Side-chain changes in a nanobody modelled against a DUF1801 protein

The target is a DUF1801 domain-containing protein from Rhodobacterales.

Target sequence: MRTLIKSVAQADPTIGSVREERAWGQPSFRTPHKGIGTAVRLGRSKSGIPHLYVHCQTTLIADFRAKWGDDFAYDGNRGLAVTDPNDPRIADFIHSVLSYRLR

Starting nanobody, numbered sequentially along the chain: QVQLVESGGGLVQAGGSLRLSCAASGFPVSYYSMYWYRQAPGKEREWVAAIYSISGRTEYADSVKGRFTISRDNAKNTVYLQMNSLKPEDTAVYYCYVFIAGPYWGQGTQVTVSA

The predicted pose of the binder on its target:
Amino acid sequence: MRTLIKSVAQADPTIGSVREERAWGQPSFRTPHKGIGTAVRLGRSKSGIPHLYVHCQTTLIADFRAKWGDDFAYDGNRGLAVTDPNDPRIADFIHSVLSYRLR
Amino acid sequence: QVQLVESGGGLVQAGGSLRLSCAASGFPVSYYSMYWYRQAPGKEREWVAAIYSISGRTEYADSVKGRFTISRDNAKNTVYLQMNSLKPEDTAVYYCYVFIAGPYWGQGTQVTVSA
């Protein structure tokens, strides 16, 4: 997941790079630019399924769910289950997080 | 194939208006966030406006807020940038952009604002 997040950022010259931090003991990524993007955290569900977590007040999960519905599993308005990190829609989701405030 | 084609650029006097179009093909414009960027000579490409996917919510760079409006017509699969109260500093090539498993840019349309 780290490699995919970095490659998505590098593929968009308006993002370019990400800063890795720890948030609640989990790896967290965002663009270092003020007011651009929001954080994505790497975690797992209680059952150990990899997840991408975002702030629950964003529209990121809701917008993704409106497009793809039950093709994916969700944790409320904050989590997206990742069973196949090679699904190109996962890269699309990561991009939407990293550019959220660039709108 | 994903394709973006911008049009509507031109020469306009300061205080004037232009409407740019971005005709999209290969994807529905409502499924992906769509962006306008611009690049003036000798400067880096900068973000101008965004329209988010399903919601249609819009955001603008501070330099254009209140003057520019991004919109879309899903039936025509087209995104627009209405530019009002144009200033010489708005002079740039304007690019449409979408990310679909990678970046896609249009070829750009020139906007020139004379004093």

All structures and outcomes described here are computed predictions, and none has been checked by experiment.

The first candidate carries Y52→Q in CDR2, where the tyrosine only grazes target residues S99, Y100 and R101. The change is predicted to be advantageous and is kept in the parent sequence, on which subsequent candidates are built. Q52 itself just brushes S99 and Y100, but elsewhere binder Y35 now packs against target H95, binder F99 reaches target A91, and binder Y37 hydrogen-bonds to target D12. The smaller side chain may let the rest of the binding face settle more closely.

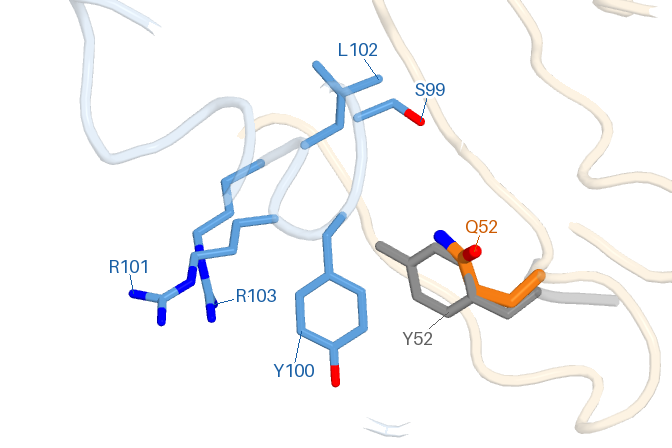
Y52→Q near target residues S99 to R103, with the old side chain in gray, the new one in orange and the target in blue. Only one of the repeated predictions is pictured each time, with dashes for its possible hydrogen bonds; some don't hold up in repeat predictions, and the text doesn't count them.

S53→R alters the next CDR2 residue, a serine in light contact with D63 and K67 on a target helix. Predicted affinity is much lower, and the serine stays. No reliable binding arrangement emerges, so the cause is uncertain, but a long cationic side chain could be crowded here or repelled by K67.

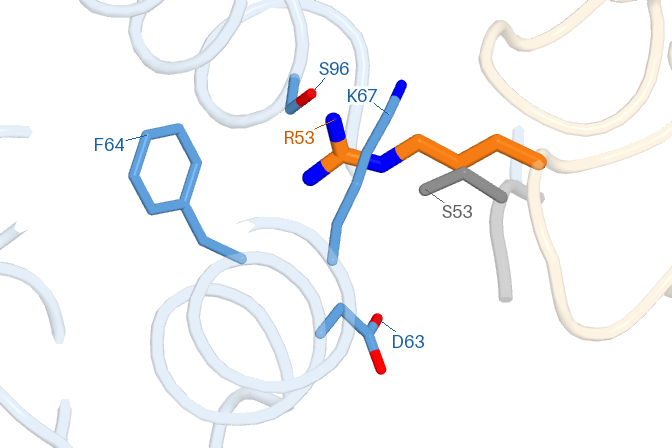
S53→R with target residues D63, F64, K67 and S96.

With E59→F, an aromatic ring replaces a CDR2 glutamate at the fringe of target L102 and R103. The change is predicted to be tolerated, without a gain, and is not adopted. F59 packs against R103 while binder Y37 loses its hydrogen bond to target D12, and the two effects may offset each other.

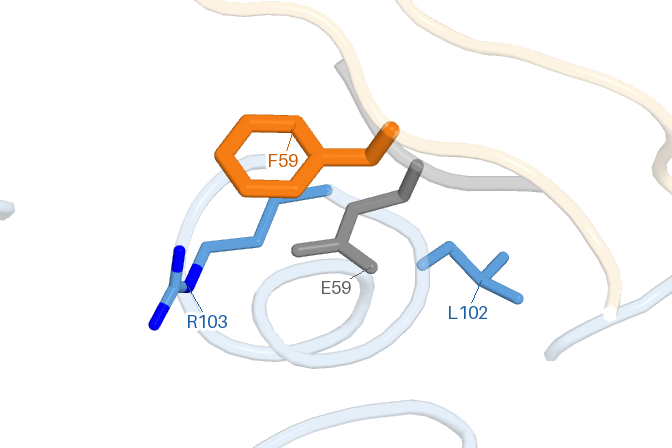
E59→F beside target L102 and R103.

In CDR3, F99→R replaces a phenylalanine resting on the target's helical residues V8, A91, D92 and H95. This is predicted to weaken binding severely, and the parent sequence is unchanged. The complex cannot be modelled with confidence. A charged group is probably ill suited to this largely nonpolar patch, even with acidic D92 nearby.

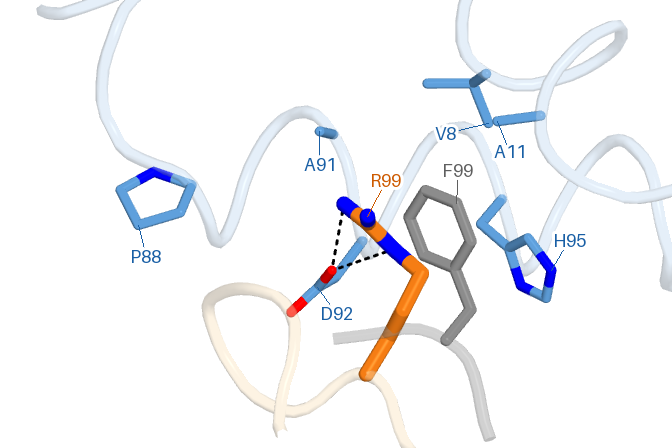
F99→R among target V8, A11, P88, A91, D92 and H95.

The candidate S55→N changes a CDR2 serine that makes only glancing contact with target D63. Predicted affinity is essentially unchanged, so S55 is retained. The asparagine does hydrogen-bond to D63, but the bond between binder Y37 and target D12 disappears. A new hydrogen bond at the periphery may be worth little, since water can satisfy the same groups.

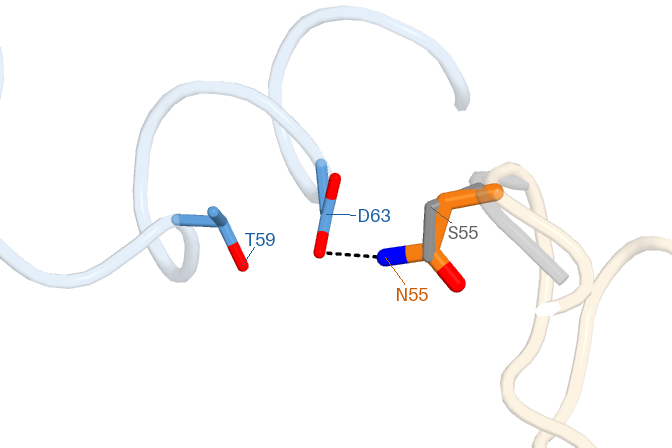
S55→N with target T59 and D63.

S53→V returns to the serine lying close to target D63 and K67. The change is predicted to be highly damaging and is discarded. As with arginine, the model finds no dependable placement for the nanobody. Because a modest, uncharged replacement also fares badly, charge alone is an unlikely explanation; the position may need the small size or the hydroxyl of serine.

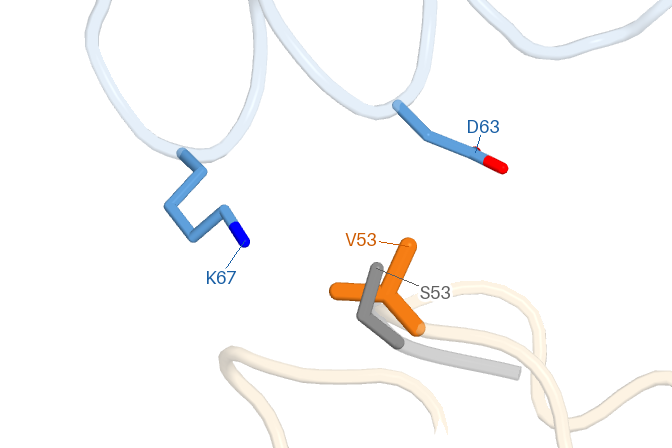
S53→V with target D63 and K67.

In CDR1, S33→D puts an acid in place of a serine that has no persistent contact with the target. The modelled interface improves greatly, and D33 joins Q52 in the parent sequence. The aspartate packs against target R103, the last residue of the sequence shown, and forms a salt bridge with it. This charge pairing probably secures an otherwise mobile end of the chain, which binder Q52 and E59 now also contact.

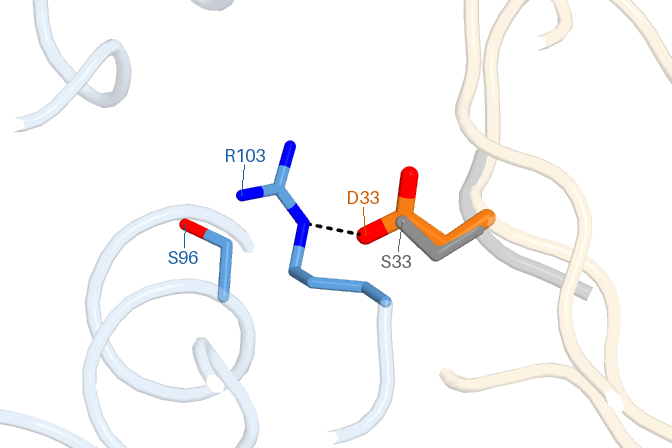
S33→D with target S96 and R103.

E59→Y replaces the binder glutamate that, in this parent sequence, packs against target R103. Predicted affinity falls sharply, and E59 is kept. Y59 still contacts R103 and binder Q52 gains a hydrogen bond to target D63, but binder D33 and Q52 stop packing on R103, and binder Y35 leaves target L102. The ring may disturb the arrangement around the arginine. Phenylalanine was tolerated before D33 was present, so the difference could reflect either that context or the tyrosine hydroxyl.

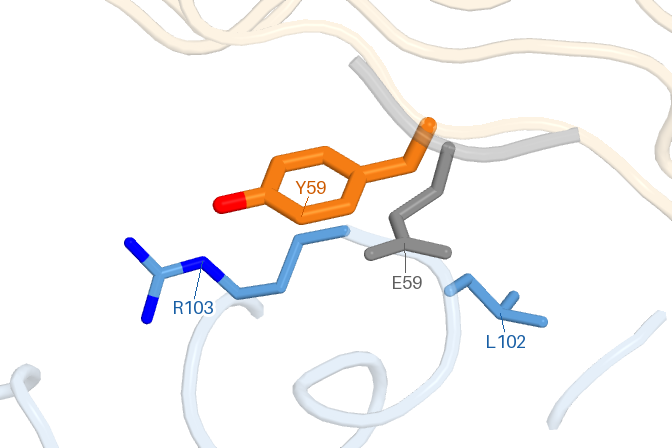
E59→Y beside target L102 and R103.

E59→D shortens the same R103-contacting side chain while preserving its charge. The modelled interface deteriorates, and the change is dropped. D59 only skims target R101 and R103, which suggests that a negative charge is insufficient without the reach of glutamate.

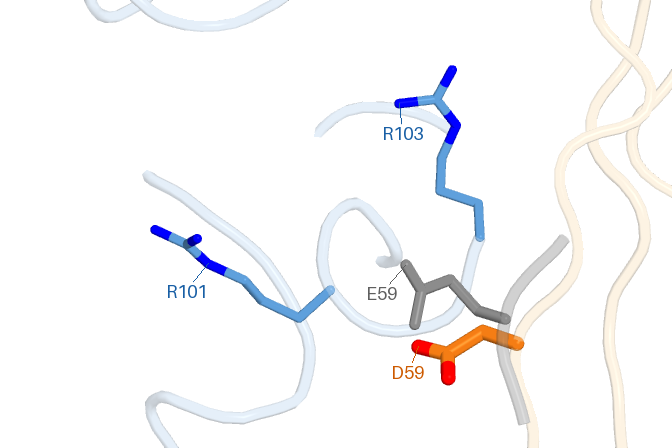
E59→D with target R101 and R103.

Q52→Y restores the starting residue in place of a glutamine that now packs against target R103 and hydrogen-bonds to its backbone. The reversal is predicted to weaken binding greatly, so Q52 remains. Y52 bonds to the backbone of target R101 instead, and binder W47 and I54 gain packing on target R101 and A66, respectively. However, binder D33 gives up its salt bridge and packing with R103 for a hydrogen bond to target S96, and binder Y35 loses its bond to target S99. The benefit of D33 therefore seems to depend on its partner at position 52.

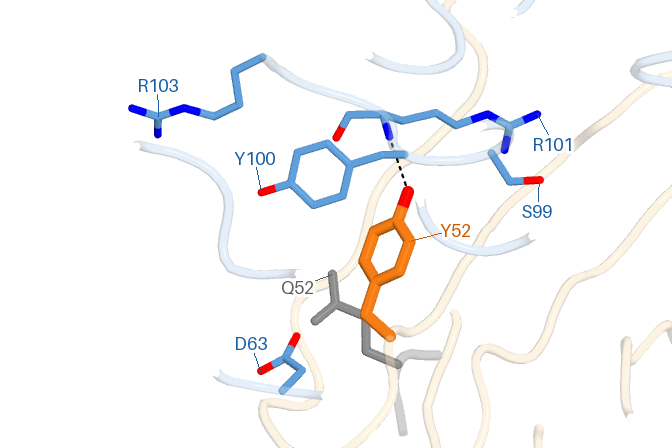
Q52→Y with target D63, S99, Y100, R101 and R103.

A101→Y enlarges a CDR3 alanine that packs on target P88 and hydrogen-bonds through its backbone to target D92. Predicted affinity is lower, and the alanine is retained. Y101 preserves both interactions and adds packing on R89 and D92, so the contacts do not account for the loss.

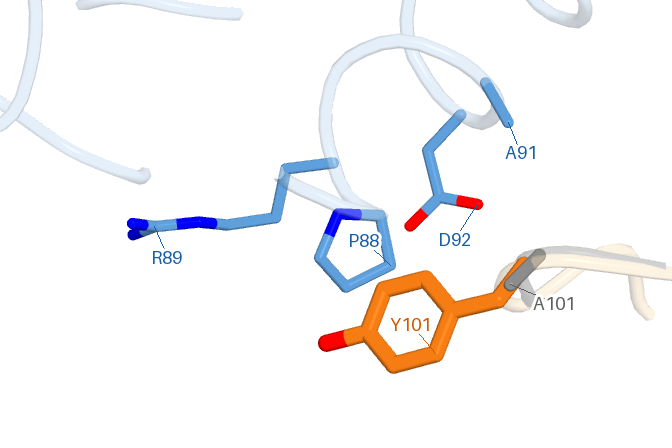
A101→Y with target P88, R89, A91 and D92.

F99→Q substitutes a neutral amide for the binder ring that covers target V8, A91, D92 and H95. The change is predicted to be severely damaging and is not carried forward. Again, no credible complex is obtained. Taken with the arginine result, this suggests that the patch needs a broad hydrophobic surface that neither flexible polar side chain provides.

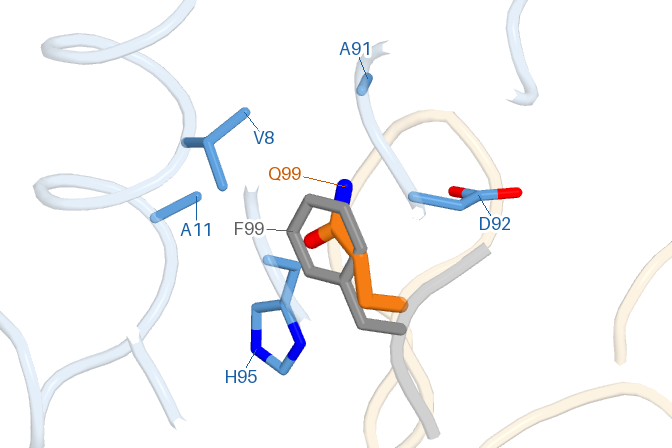
F99→Q among target V8, A11, A91, D92 and H95.

Further along CDR3, P103→G removes a proline that lies against target A11. The modelled interface deteriorates markedly, leaving the parent sequence as it was. Glycine scarcely reaches A11, binder Y97 loses its hydrogen bond to target H95, and binder Y35 no longer packs on target L102. Proline probably supplies both a nonpolar contact and a restraint on the loop's shape.

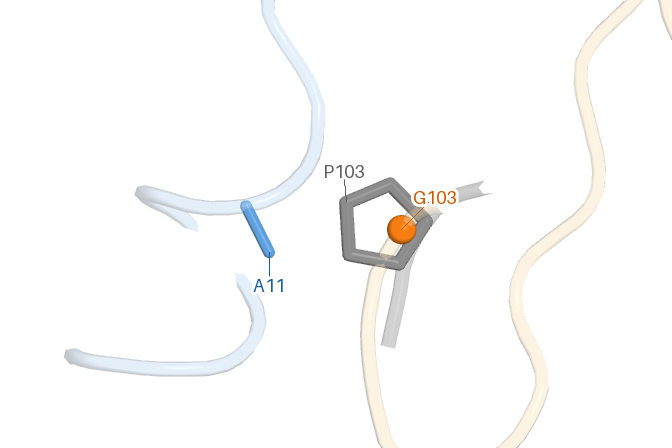
P103→G next to target A11.

D33→Q exchanges the binder aspartate that is salt-bridged to target R103 for a longer, uncharged residue. A much lower affinity is predicted, and D33 stays. Q33 makes only marginal contact with target S96 and S99, while binder Q52 loses its packing on R103 and binder F99 its packing on target A91. With neither serine nor glutamine matching aspartate, the charge pair is the likely source of the advantage.

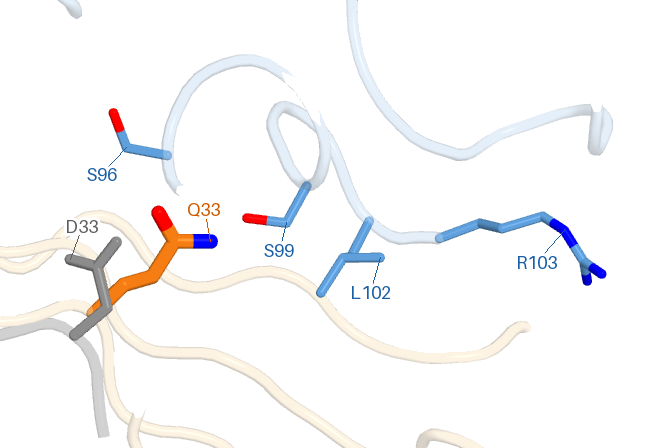
D33→Q with target S96, S99, L102 and R103.

The CDR1 change Y31→Q replaces a tyrosine packed against target W68. It is predicted to be tolerated but no better, and is not adopted. Q31 also packs on W68, so an aromatic ring seems unnecessary here. Binder I54 gains contact with target A66, while binder D33 and Y35 lose packing on target R103 and L102, respectively. Those same losses accompanied E59→Y, and so are unlikely to explain that outcome by themselves.

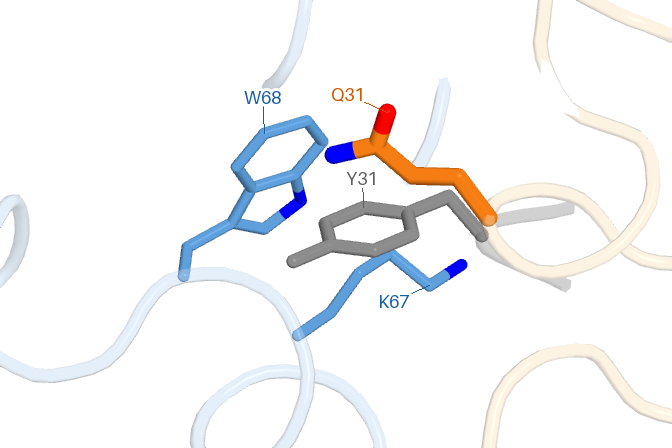
Y31→Q with target K67 and W68.

R57→N alters a CDR2 arginine with no lasting target contact. Predicted affinity hardly moves, and the parent sequence keeps R57. The asparagine likewise stays clear of the target, consistent with a position outside the interface, although binder Y35 loses its packing on target L102.

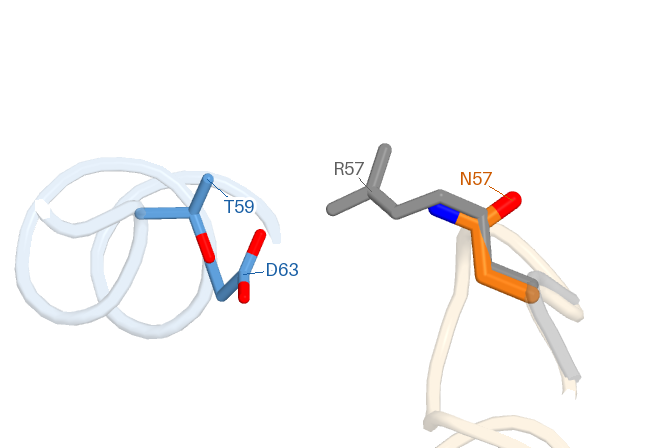
R57→N with target T59 and D63.

Y35→V shrinks a CDR1 tyrosine that packs against target H95 and L102 and hydrogen-bonds to target S99. The change is predicted to weaken binding and is set aside. Valine makes no stable contact, presumably because it is too short to span the gap and has no hydroxyl to offer S99.

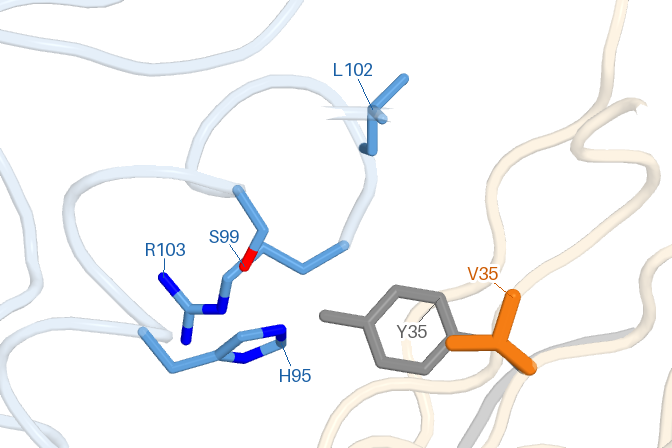
Y35→V with target H95, S99, L102 and R103.

The best design overall carries Y52→Q and S33→D. Its interface is modelled with confidence, and its predicted affinity is far higher than that of the starting nanobody.

Final sequence: QVQLVESGGGLVQAGGSLRLSCAASGFPVSYYDMYWYRQAPGKEREWVAAIQSISGRTEYADSVKGRFTISRDNAKNTVYLQMNSLKPEDTAVYYCYVFIAGPYWGQGTQVTVSA

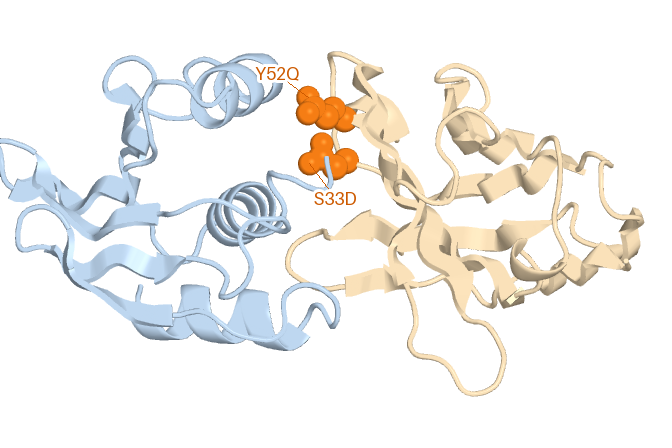
The whole final complex, with the target in pale blue, the binder in pale orange and the side chains that differ from the start as orange spheres.

Against this target, the predictions favor a binder that holds R103 with a matched set of side chains: aspartate at 33 for the salt bridge, glutamine at 52 for the backbone hydrogen bond, and glutamate at 59 for reach. On the target's helices they favor hydrophobic packing, with binder F99 over V8, A91 and H95, binder P103 against A11, and binder Y35 spanning H95, S99 and the loop residue L102. Binder Y37, Y97 and W105 contact the target loop from D12 to T14, and binder W47 and I54 meet target L102 and K67, respectively, but none of these was varied, so their importance is untested.

The predictions also favor keeping binder S53 and A101 small, whereas positions 31, 55 and 57 accept the polar replacements tried, without benefit. The changes to avoid are polar or charged residues at binder position 99, glycine at 103, a short side chain at 35, loss of the acid at 33 and, with D33 present, tyrosine at 52 or 59 or aspartate at 59.